# Mutating a nanobody against a muconolactone isomerase domain protein

A tryptophan, with its broad indole ring, sat on a helix among glutamates and a leucine, close to a loop of mixed nonpolar and acidic residues. This was the site on the target, a muconolactone isomerase domain-containing protein from a Saprospiraceae bacterium.

Target sequence: MKNVFLIELELNFSFRNQIQTASRLMNQMLADGQIQIYGISRDLNRMWITTVADSELEVWELVSHLPVESIMDPVITTLNTYNQAINMIFPSVSLN

Starting nanobody: EVQLVESGGGLVQAGGSLRLSCVASGILSSNAILAWYRQPPGNERDWVATIKREETFYADSVKGRFTVSRDNAKNTLYLQMNSLEPEDTATYYCWDFNRAIWGQGTLVTVSS

The two are predicted to dock like this:
């Protein structure tokens, strides 16, 4: 049975030097269906990822393949309830 | 200053075993999230195993052959490696997700 997991990460300062590489990886994972949503805080200090998996094992495999030099203090939460708007809002203007 | 120091690497024949140790210079929390990564020659670091409290997680390539464990009284993380293959040749690093620090690495060479 699949569950929805929320992954919360702190991004260390070196992430700023890796943001293009990290974005490319995250966008590929979105396209492949490995994750459902990700968000990065405006100050670049936090990231949130949601993913659908059979177990926390699969989620830890995903986290462990991320560029660990850019992340710290991962927290994984199994969600009881997961809902999203039909039309998601993206801050596309600032992304060019 | 917190440091992680790996040891136990060496040259071993395929099919052999090694046990790696990673000693922390400070107290490891029982809630610390600790991991082993490895860097094969000329390649990027790859995940090997993670331990969170008593739960262990392994990369597919090492499942059934490697066992991660820890001894909180000794501030030590272990990796027991059995049935070693030449593809396991790498520098092995321990990683602390909470402190975001690496050890210096220990080289494992598996000859065929």
């Amino acid at each position: 049975m699949k569950n929805v997991f929320l992954i919360e990460l702190e991004l260390n300062f070196s992430f700023r030097n890796q943001i293009q590489t990290a974005s490319r990886l995250m966008n590929q994972m979105l396209a492949d269906g490995q994750i459902q949503i990700y968000g990065i805080s405006r100050d670049l200090n936090r990231m949130w990822i949601t993913t659908v998996a059979d177990s926390e094992l699969e989620v830890w495999e995903l986290v462990s393949h991320l560029p660990v030099e850019s992340i710290m203090d991962p927290v994984i939460t199994t969600l009881n309830t997961y809902n999203q708007a039909i039309n998601m809002i993206f801050p596309s203007v600032s992304l060019n | 200053e917190v440091q992680l120091v790996e040891s136990g690497g060496g040259l071993v024949q395929a099919g052999g075993s090694l046990r790696l140790s990673c000693v922390a210079s400070g107290i490891l929390s029982s809630n610390a999230i600790l991991a082993w990564y490895r860097q094969p020659p000329g390649n990027e670091r790859d995940w090997v195993a993670t331990i969170k409290r008593e739960e262990t997680f392994y990369a597919d390539s090492v499942k059934g052959r490697f066992t991660v464990s820890r001894d909180n009284a000794k501030n030590t993380l272990y990796l027991q490696m059995n049935s070693l293959e030449p593809e396991d040749t790498a520098t092995y690093y321990c990683w602390d997700f909470n402190r975001a620090i690496w050890g210096q690495g220990t080289l494992v060479t598996v000859s065929s």

All structures and outcomes here were computed, and none was tested by experiment. Residues are numbered sequentially along each chain, not by an antibody scheme. Each variant was made from, and compared with, the best design up to that point, called the working design. The starting nanobody could not be placed reliably on the target.

## Lys52→Ile

Replacing Lys52 in CDR2 with isoleucine made predicted binding weaker. A flexible cation became a branched hydrocarbon, but neither version had a dependable pose, so contacts could not explain the loss.

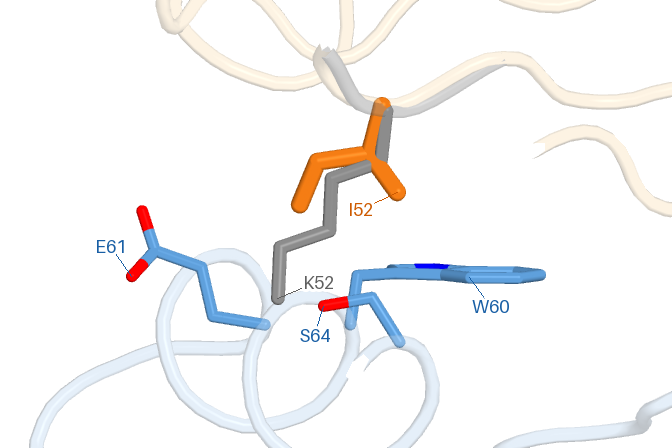
Lys52→Ile near target Trp60, Glu61 and Ser64, with the old side chain gray, the new one orange and target residues blue. Here and below, any dashes link polar atoms that lie close in one sampled model; the text counts only contacts that most of the models share.

## Phe57→Asn

Asparagine in place of CDR2's Phe57 was disfavored by the calculation. A small amide replaced an aromatic ring, and the nanobody's placement remained uncertain.

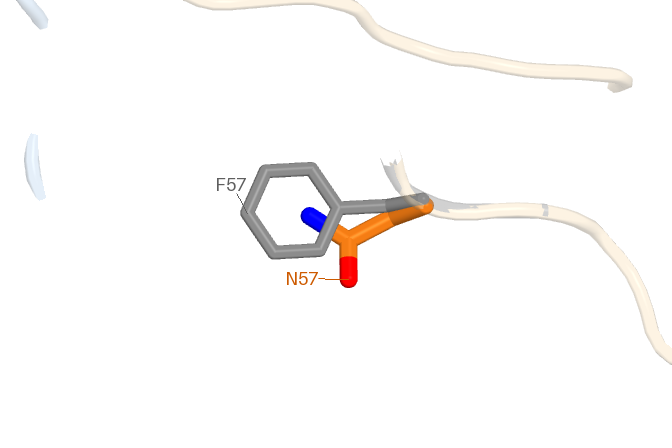
Phe57→Asn, with no target residue near enough to draw.

## Tyr58→Lys

Tyr58→Lys, also in CDR2, gave a predicted gain and became the working design. The nanobody now had a credible pose, in which Lys58 only grazed target Leu57. Added positive charge may have suited this acidic site, though so faint a contact explained little.

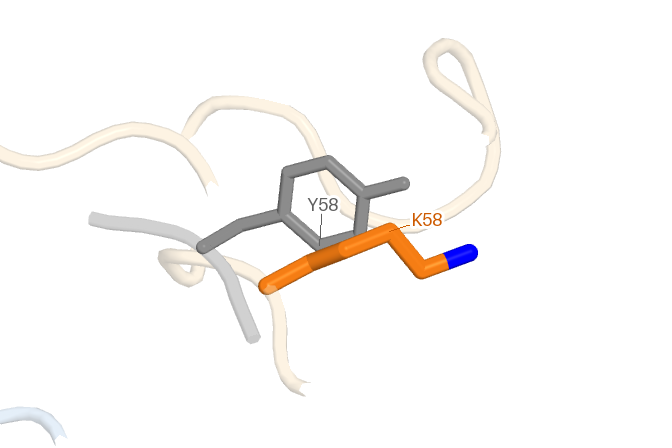
Tyr58→Lys, with no target residue near enough to draw.

## Phe97→Met

Predicted binding was much weaker with methionine at position 97 in CDR3. Phe97 had rested against target Trp60, Val63 and Pro74, with a hydrogen bond between its backbone and that of target Asp73. The variant had no reliable pose, suggesting that a flexible chain could not replace the ring in this nonpolar patch.

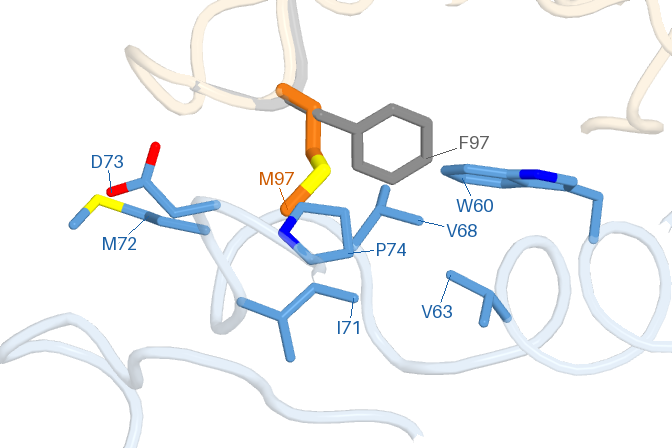
Phe97→Met overlaid on the earlier pose, among target residues including Trp60, Val63, Asp73 and Pro74.

## Thr50→Leu

Thr50→Leu in CDR2 was superior by the score and was carried forward. Both side chains contacted target Trp60, but leucine offered the indole more hydrocarbon surface, a plausible source of the gain. The neighbors shifted too: binder Lys52 reached Trp60 as binder Trp47 and Phe97 left it, and binder Asp46 gained a hydrogen bond to target His65.

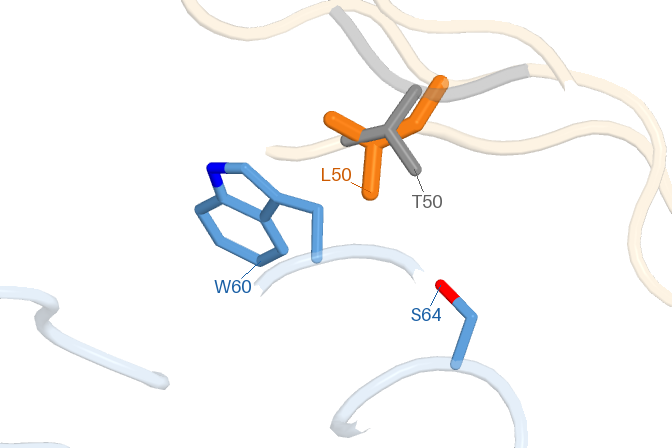
Thr50→Leu beside target Trp60 and Ser64.

## Phe97→Leu

Changing Phe97 to leucine brought a large predicted loss. Leucine kept the backbone bond to target Asp73 and the contact with Pro74, but missed Val63 and Val68, which the ring had reached. Binder Tyr37 picked up Val68, while hydrogen bonds from binder Asp46, Trp47 and Trp102 to target His65, Ser64 and Glu69, respectively, disappeared. In this setting the smaller side chain apparently left the patch underfilled.

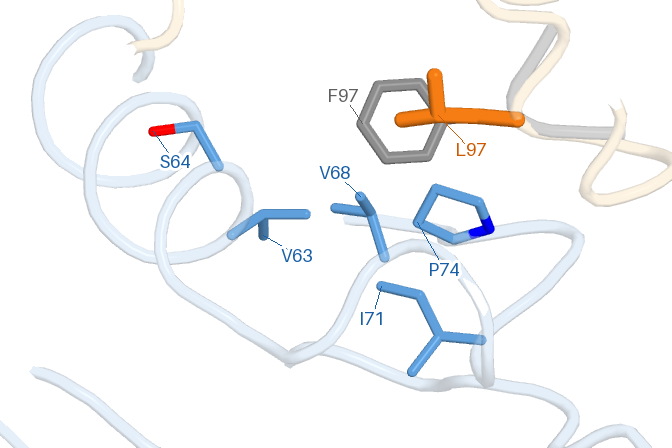
Phe97→Leu with target Val63, Ser64, Val68, Ile71 and Pro74.

## Phe57→Val

Valine at binder position 57 was strongly disfavored by the calculation. Phenylalanine had spanned target Glu56, Leu57 and Trp60, whereas valine touched only Glu61. Binder Trp47 also lost target Leu57, and the Asp46 bond to target His65 broke. This arrangement seemed to rely on the ring's coverage of the helix.

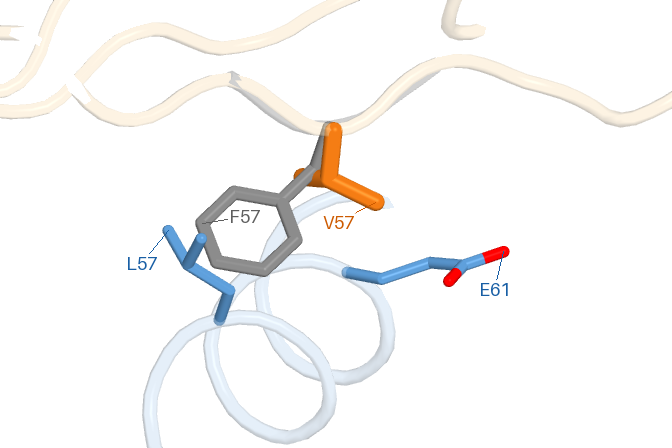
Phe57→Val near target Leu57 and Glu61, with the old binder overlaid on the new pose.

## Lys52→Val

Lys52→Val was predicted to weaken binding sharply. Valine retained the contact with target Trp60 but could not form lysine's salt bridge to target Glu56, which was probably part of the cost. Binder Phe97 gained target Ile71, while binder Asp46 and Trp47 lost their contacts with target His65 and Leu57.

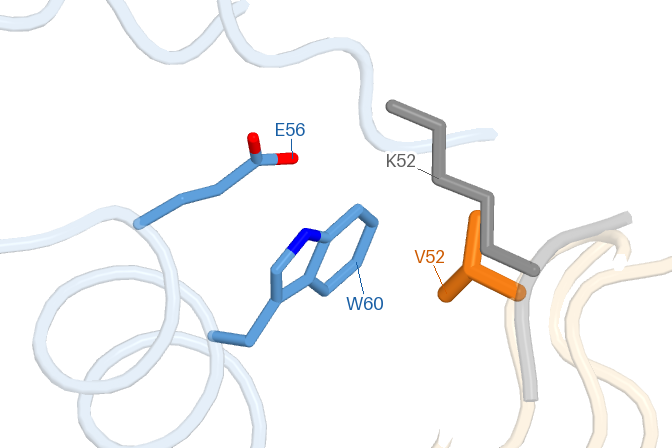
Lys52→Val beside target Glu56 and Trp60.

## Asn98→Arg

Arginine in place of CDR3's Asn98 was inferior by the score. Asparagine had hydrogen-bonded to target Asp73, while arginine merely brushed Met72 and Asp73 and formed no salt bridge. Framework contacts with target Ser64 and His65 were also lost. An opposite charge apparently offered little without suitable geometry.

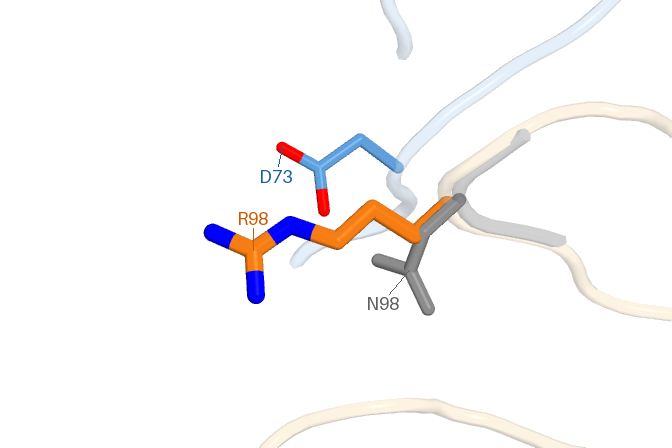
Asn98→Arg next to target Asp73.

## Leu50→Phe

Leu50→Phe produced a large predicted loss. Leucine had lain against target Trp60, and with phenylalanine the pose became unreliable. The rigid ring may have been too bulky for that space.

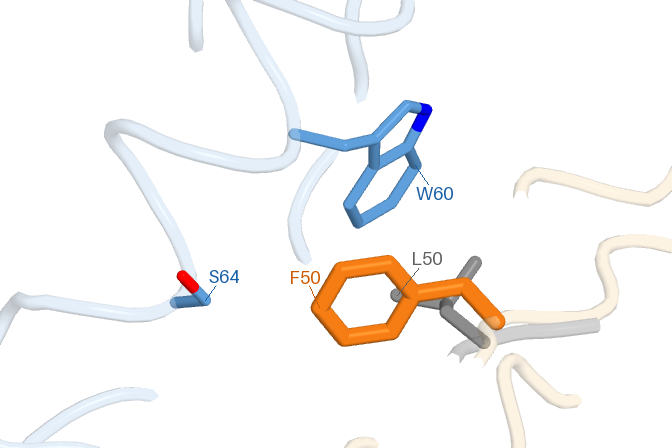
Leu50→Phe with target Trp60 and Ser64.

## Leu50→Ser

With serine at binder position 50, predicted binding was far weaker. The complex could no longer be modelled with confidence, perhaps because serine had almost no nonpolar surface to offer target Trp60.

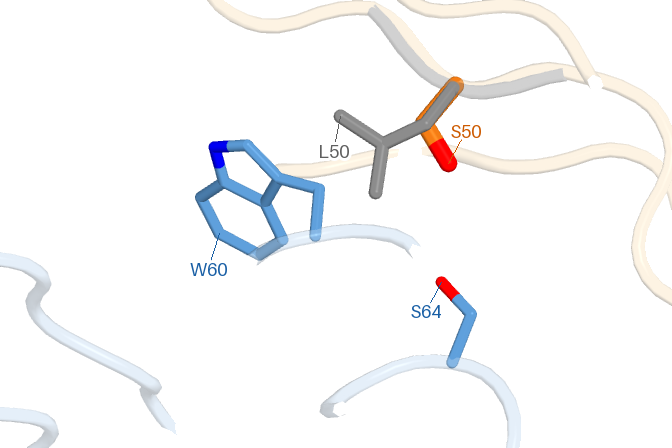
Leu50→Ser overlaid on the earlier pose, near target Trp60 and Ser64.

## Glu55→Tyr, Phe57→Gln, Lys58→Arg and Trp95→Tyr

Together, Glu55→Tyr, Phe57→Gln and Lys58→Arg in CDR2 and Trp95→Tyr in CDR3 were heavily disfavored by the calculation. They removed a potential repulsion between binder Glu55 and target Glu56, but also replaced Phe57 on the target helix and Trp95 against target Val68 and Glu69. No dependable pose remained, and no single mutation could be blamed.

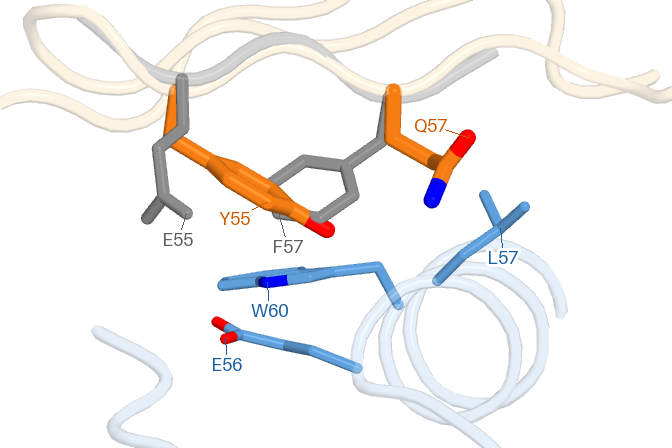
Phe57→Gln and Glu55→Tyr overlaid on the earlier pose, with target Glu56, Leu57 and Trp60.

## Phe57→Trp

Enlarging binder Phe57 to tryptophan was predicted to weaken binding. The indole still covered target Glu56, Leu57 and Trp60. However, binder Lys52 lost both its Glu56 salt bridge and its Trp60 contact, and binder Trp47 lost its hydrogen bond to target Ser64. The larger ring may have displaced its neighbors.

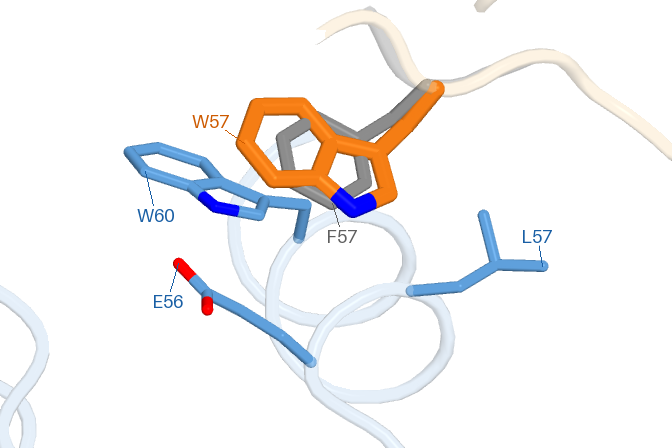
Phe57→Trp against target Glu56, Leu57 and Trp60.

## Leu50→Asp

Aspartate at binder position 50 was far inferior by the score. Leucine's contact with target Trp60 gave way to an uncertain pose. A carboxylate is costly to bury, and probably suited neither the indole nor the acidic surroundings.

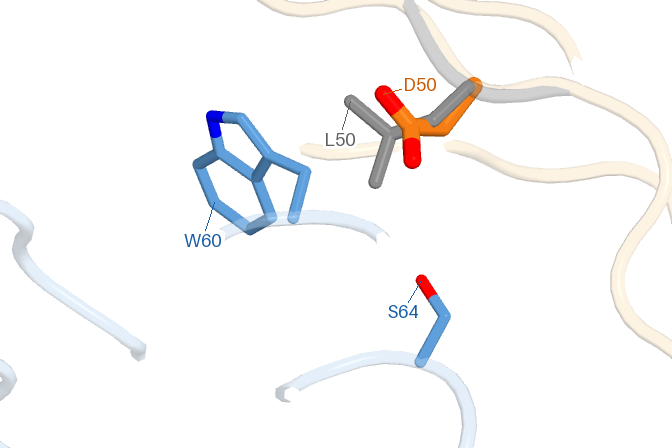
Leu50→Asp overlaid on the earlier pose, near target Trp60 and Ser64.

## Leu50→Thr, Lys52→Val, Phe57→Val and Phe97→Leu

Combining Leu50→Thr, Lys52→Val, Phe57→Val and Phe97→Leu gave a large predicted gain, and this variant became the working design. The last three had each been a large predicted loss alone, and threonine had earlier been inferior to leucine.

Thr50 now hydrogen-bonded to target Ser64 instead of contacting Trp60. Val52 met target Trp60 without the old salt bridge, Val57 moved to target Glu61, and Leu97 kept only target Val68. Elsewhere, binder Arg45 gained a salt bridge to target Glu69, binder Glu55 reached target Leu57, and binder Tyr37 traded packing against target Ser64 for Val68. Binder Ile33 left target Pro74, and the Asp46 bond to target His65 was lost.

All four side chains had shrunk, which may have let the nanobody settle into a fit that no single mutation allowed. The credit belonged to the set.

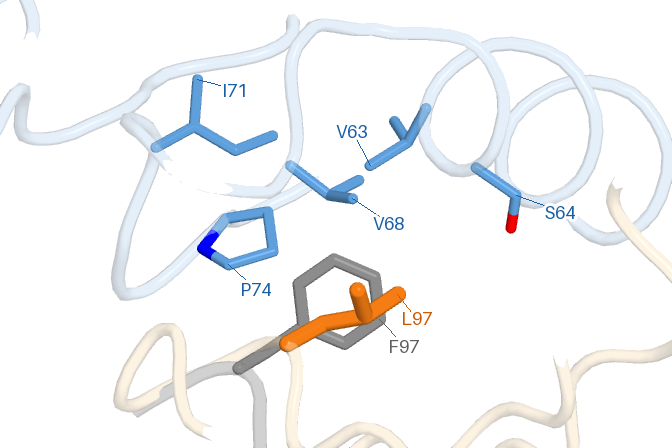
Phe97→Leu in the combined variant, with target Val63, Ser64, Val68, Ile71 and Pro74.

## Trp95→Lys

Predicted binding was weaker after Trp95→Lys. Tryptophan had covered target Val68 and Glu69, while lysine only skimmed Glu69 despite its opposite charge. Binder Trp102 gained a hydrogen bond to that glutamate, but binder Tyr37 and Leu97 both lost Val68. The indole seemed to support a nonpolar cluster around the target valine.

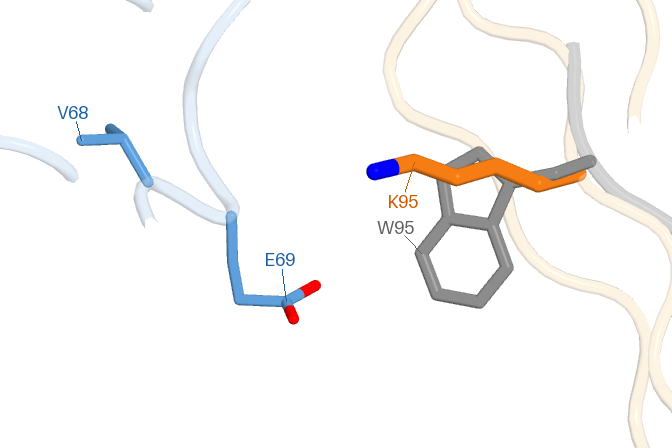
Trp95→Lys beside target Val68 and Glu69.

## Val52→Ser

Val52→Ser was strongly disfavored by the calculation. Valine had rested on target Trp60, and the serine variant could not be placed reliably. A small hydroxyl side chain was probably a poor substitute for hydrocarbon against the indole.

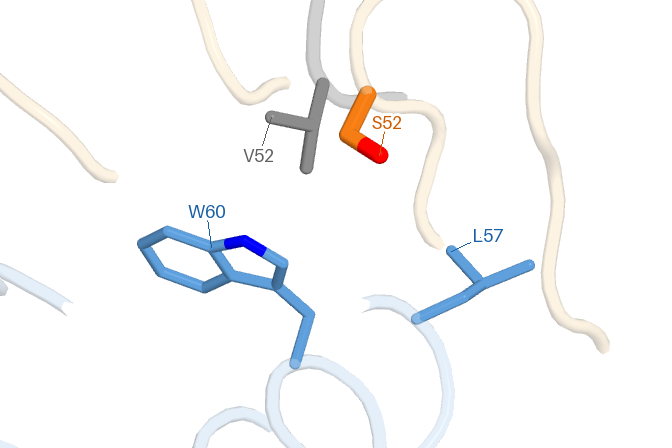
Val52→Ser near target Leu57 and Trp60.

## Val57→Tyr

Tyrosine at binder position 57 caused a large predicted loss. Valine had sat against target Glu61, and the pose became doubtful without it. Although phenylalanine had suited the earlier arrangement, the new one may have lacked room for a ring.

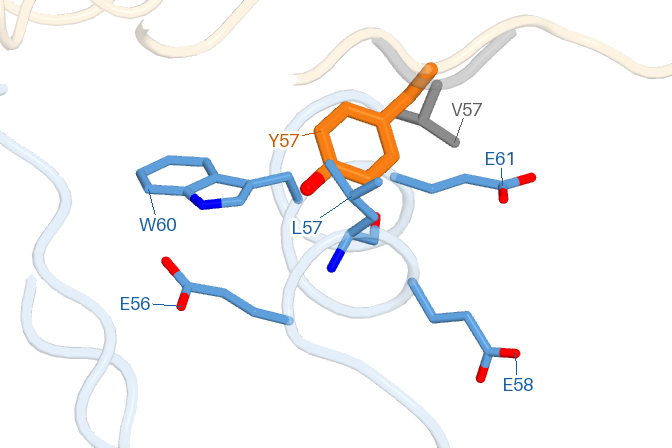
Val57→Tyr overlaid on the earlier pose, with target Glu56, Leu57, Glu58, Trp60 and Glu61.

## Glu55→Trp

Glu55→Trp was predicted to weaken binding greatly. Glutamate had contacted target Leu57, and tryptophan left no trustworthy pose, even though it removed a negative charge near an acidic surface. Bulk may have been the problem, but the contacts did not settle this.

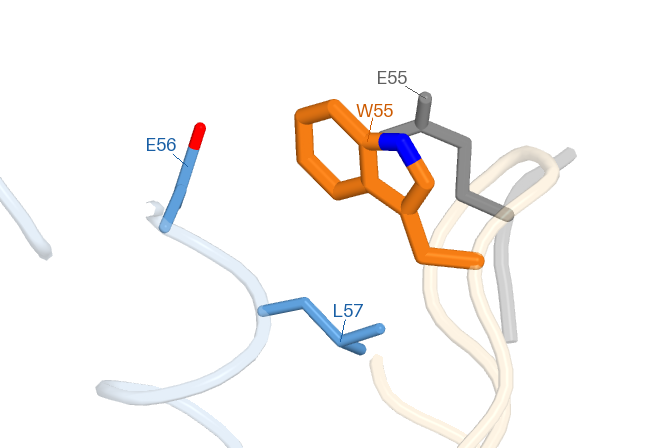
Glu55→Trp near target Glu56 and Leu57.

## The final design

The best design was the variant combining Leu50→Thr, Lys52→Val, Phe57→Val and Phe97→Leu. Since position 50 had reverted, it differed from the start by Lys52→Val, Phe57→Val, Tyr58→Lys and Phe97→Leu. Its predicted binding was far stronger than the start's, and its interface was modelled with confidence.

Final nanobody: EVQLVESGGGLVQAGGSLRLSCVASGILSSNAILAWYRQPPGNERDWVATIVREETVKADSVKGRFTVSRDNAKNTLYLQMNSLEPEDTATYYCWDLNRAIWGQGTLVTVSS

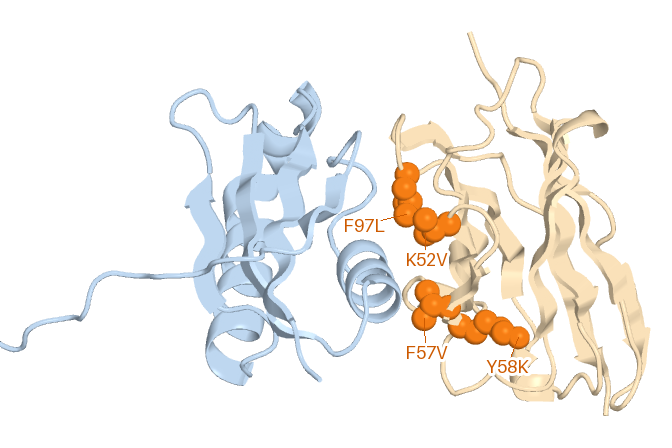
The final complex, with the target pale blue, the binder pale orange and side chains that differ from the start as orange spheres.

## What the predictions favored on this target

The predictions favored compact nonpolar side chains against the target helix, with binder Ile33 and Val52 on Trp60 and binder Val57 by Glu61. Binder Trp47 lay along target Glu61, Ser64 and His65, while binder Thr50, Trp47 and Tyr37 hydrogen-bonded to Ser64, the last through the serine's backbone. In the target loop, Val68 called for aromatic and aliphatic cover from binder Tyr37, Trp95 and Leu97.

Charge and polarity completed the modelled interface. Binder Arg45 and Arg53 paired with target Glu69 and Glu56, binder Asn98 made a backbone hydrogen bond with target Asp73, and lysine was preferred to tyrosine at binder position 58.

The calculation disfavored serine at binder positions 50 and 52, phenylalanine or aspartate at 50, tryptophan at 55, and long cations at 95 or 98. Preferred size depended on the neighbors: Lys52, Phe57 and Phe97 each beat a smaller replacement made alone, yet the best predicted binding came from shrinking them together alongside Thr50.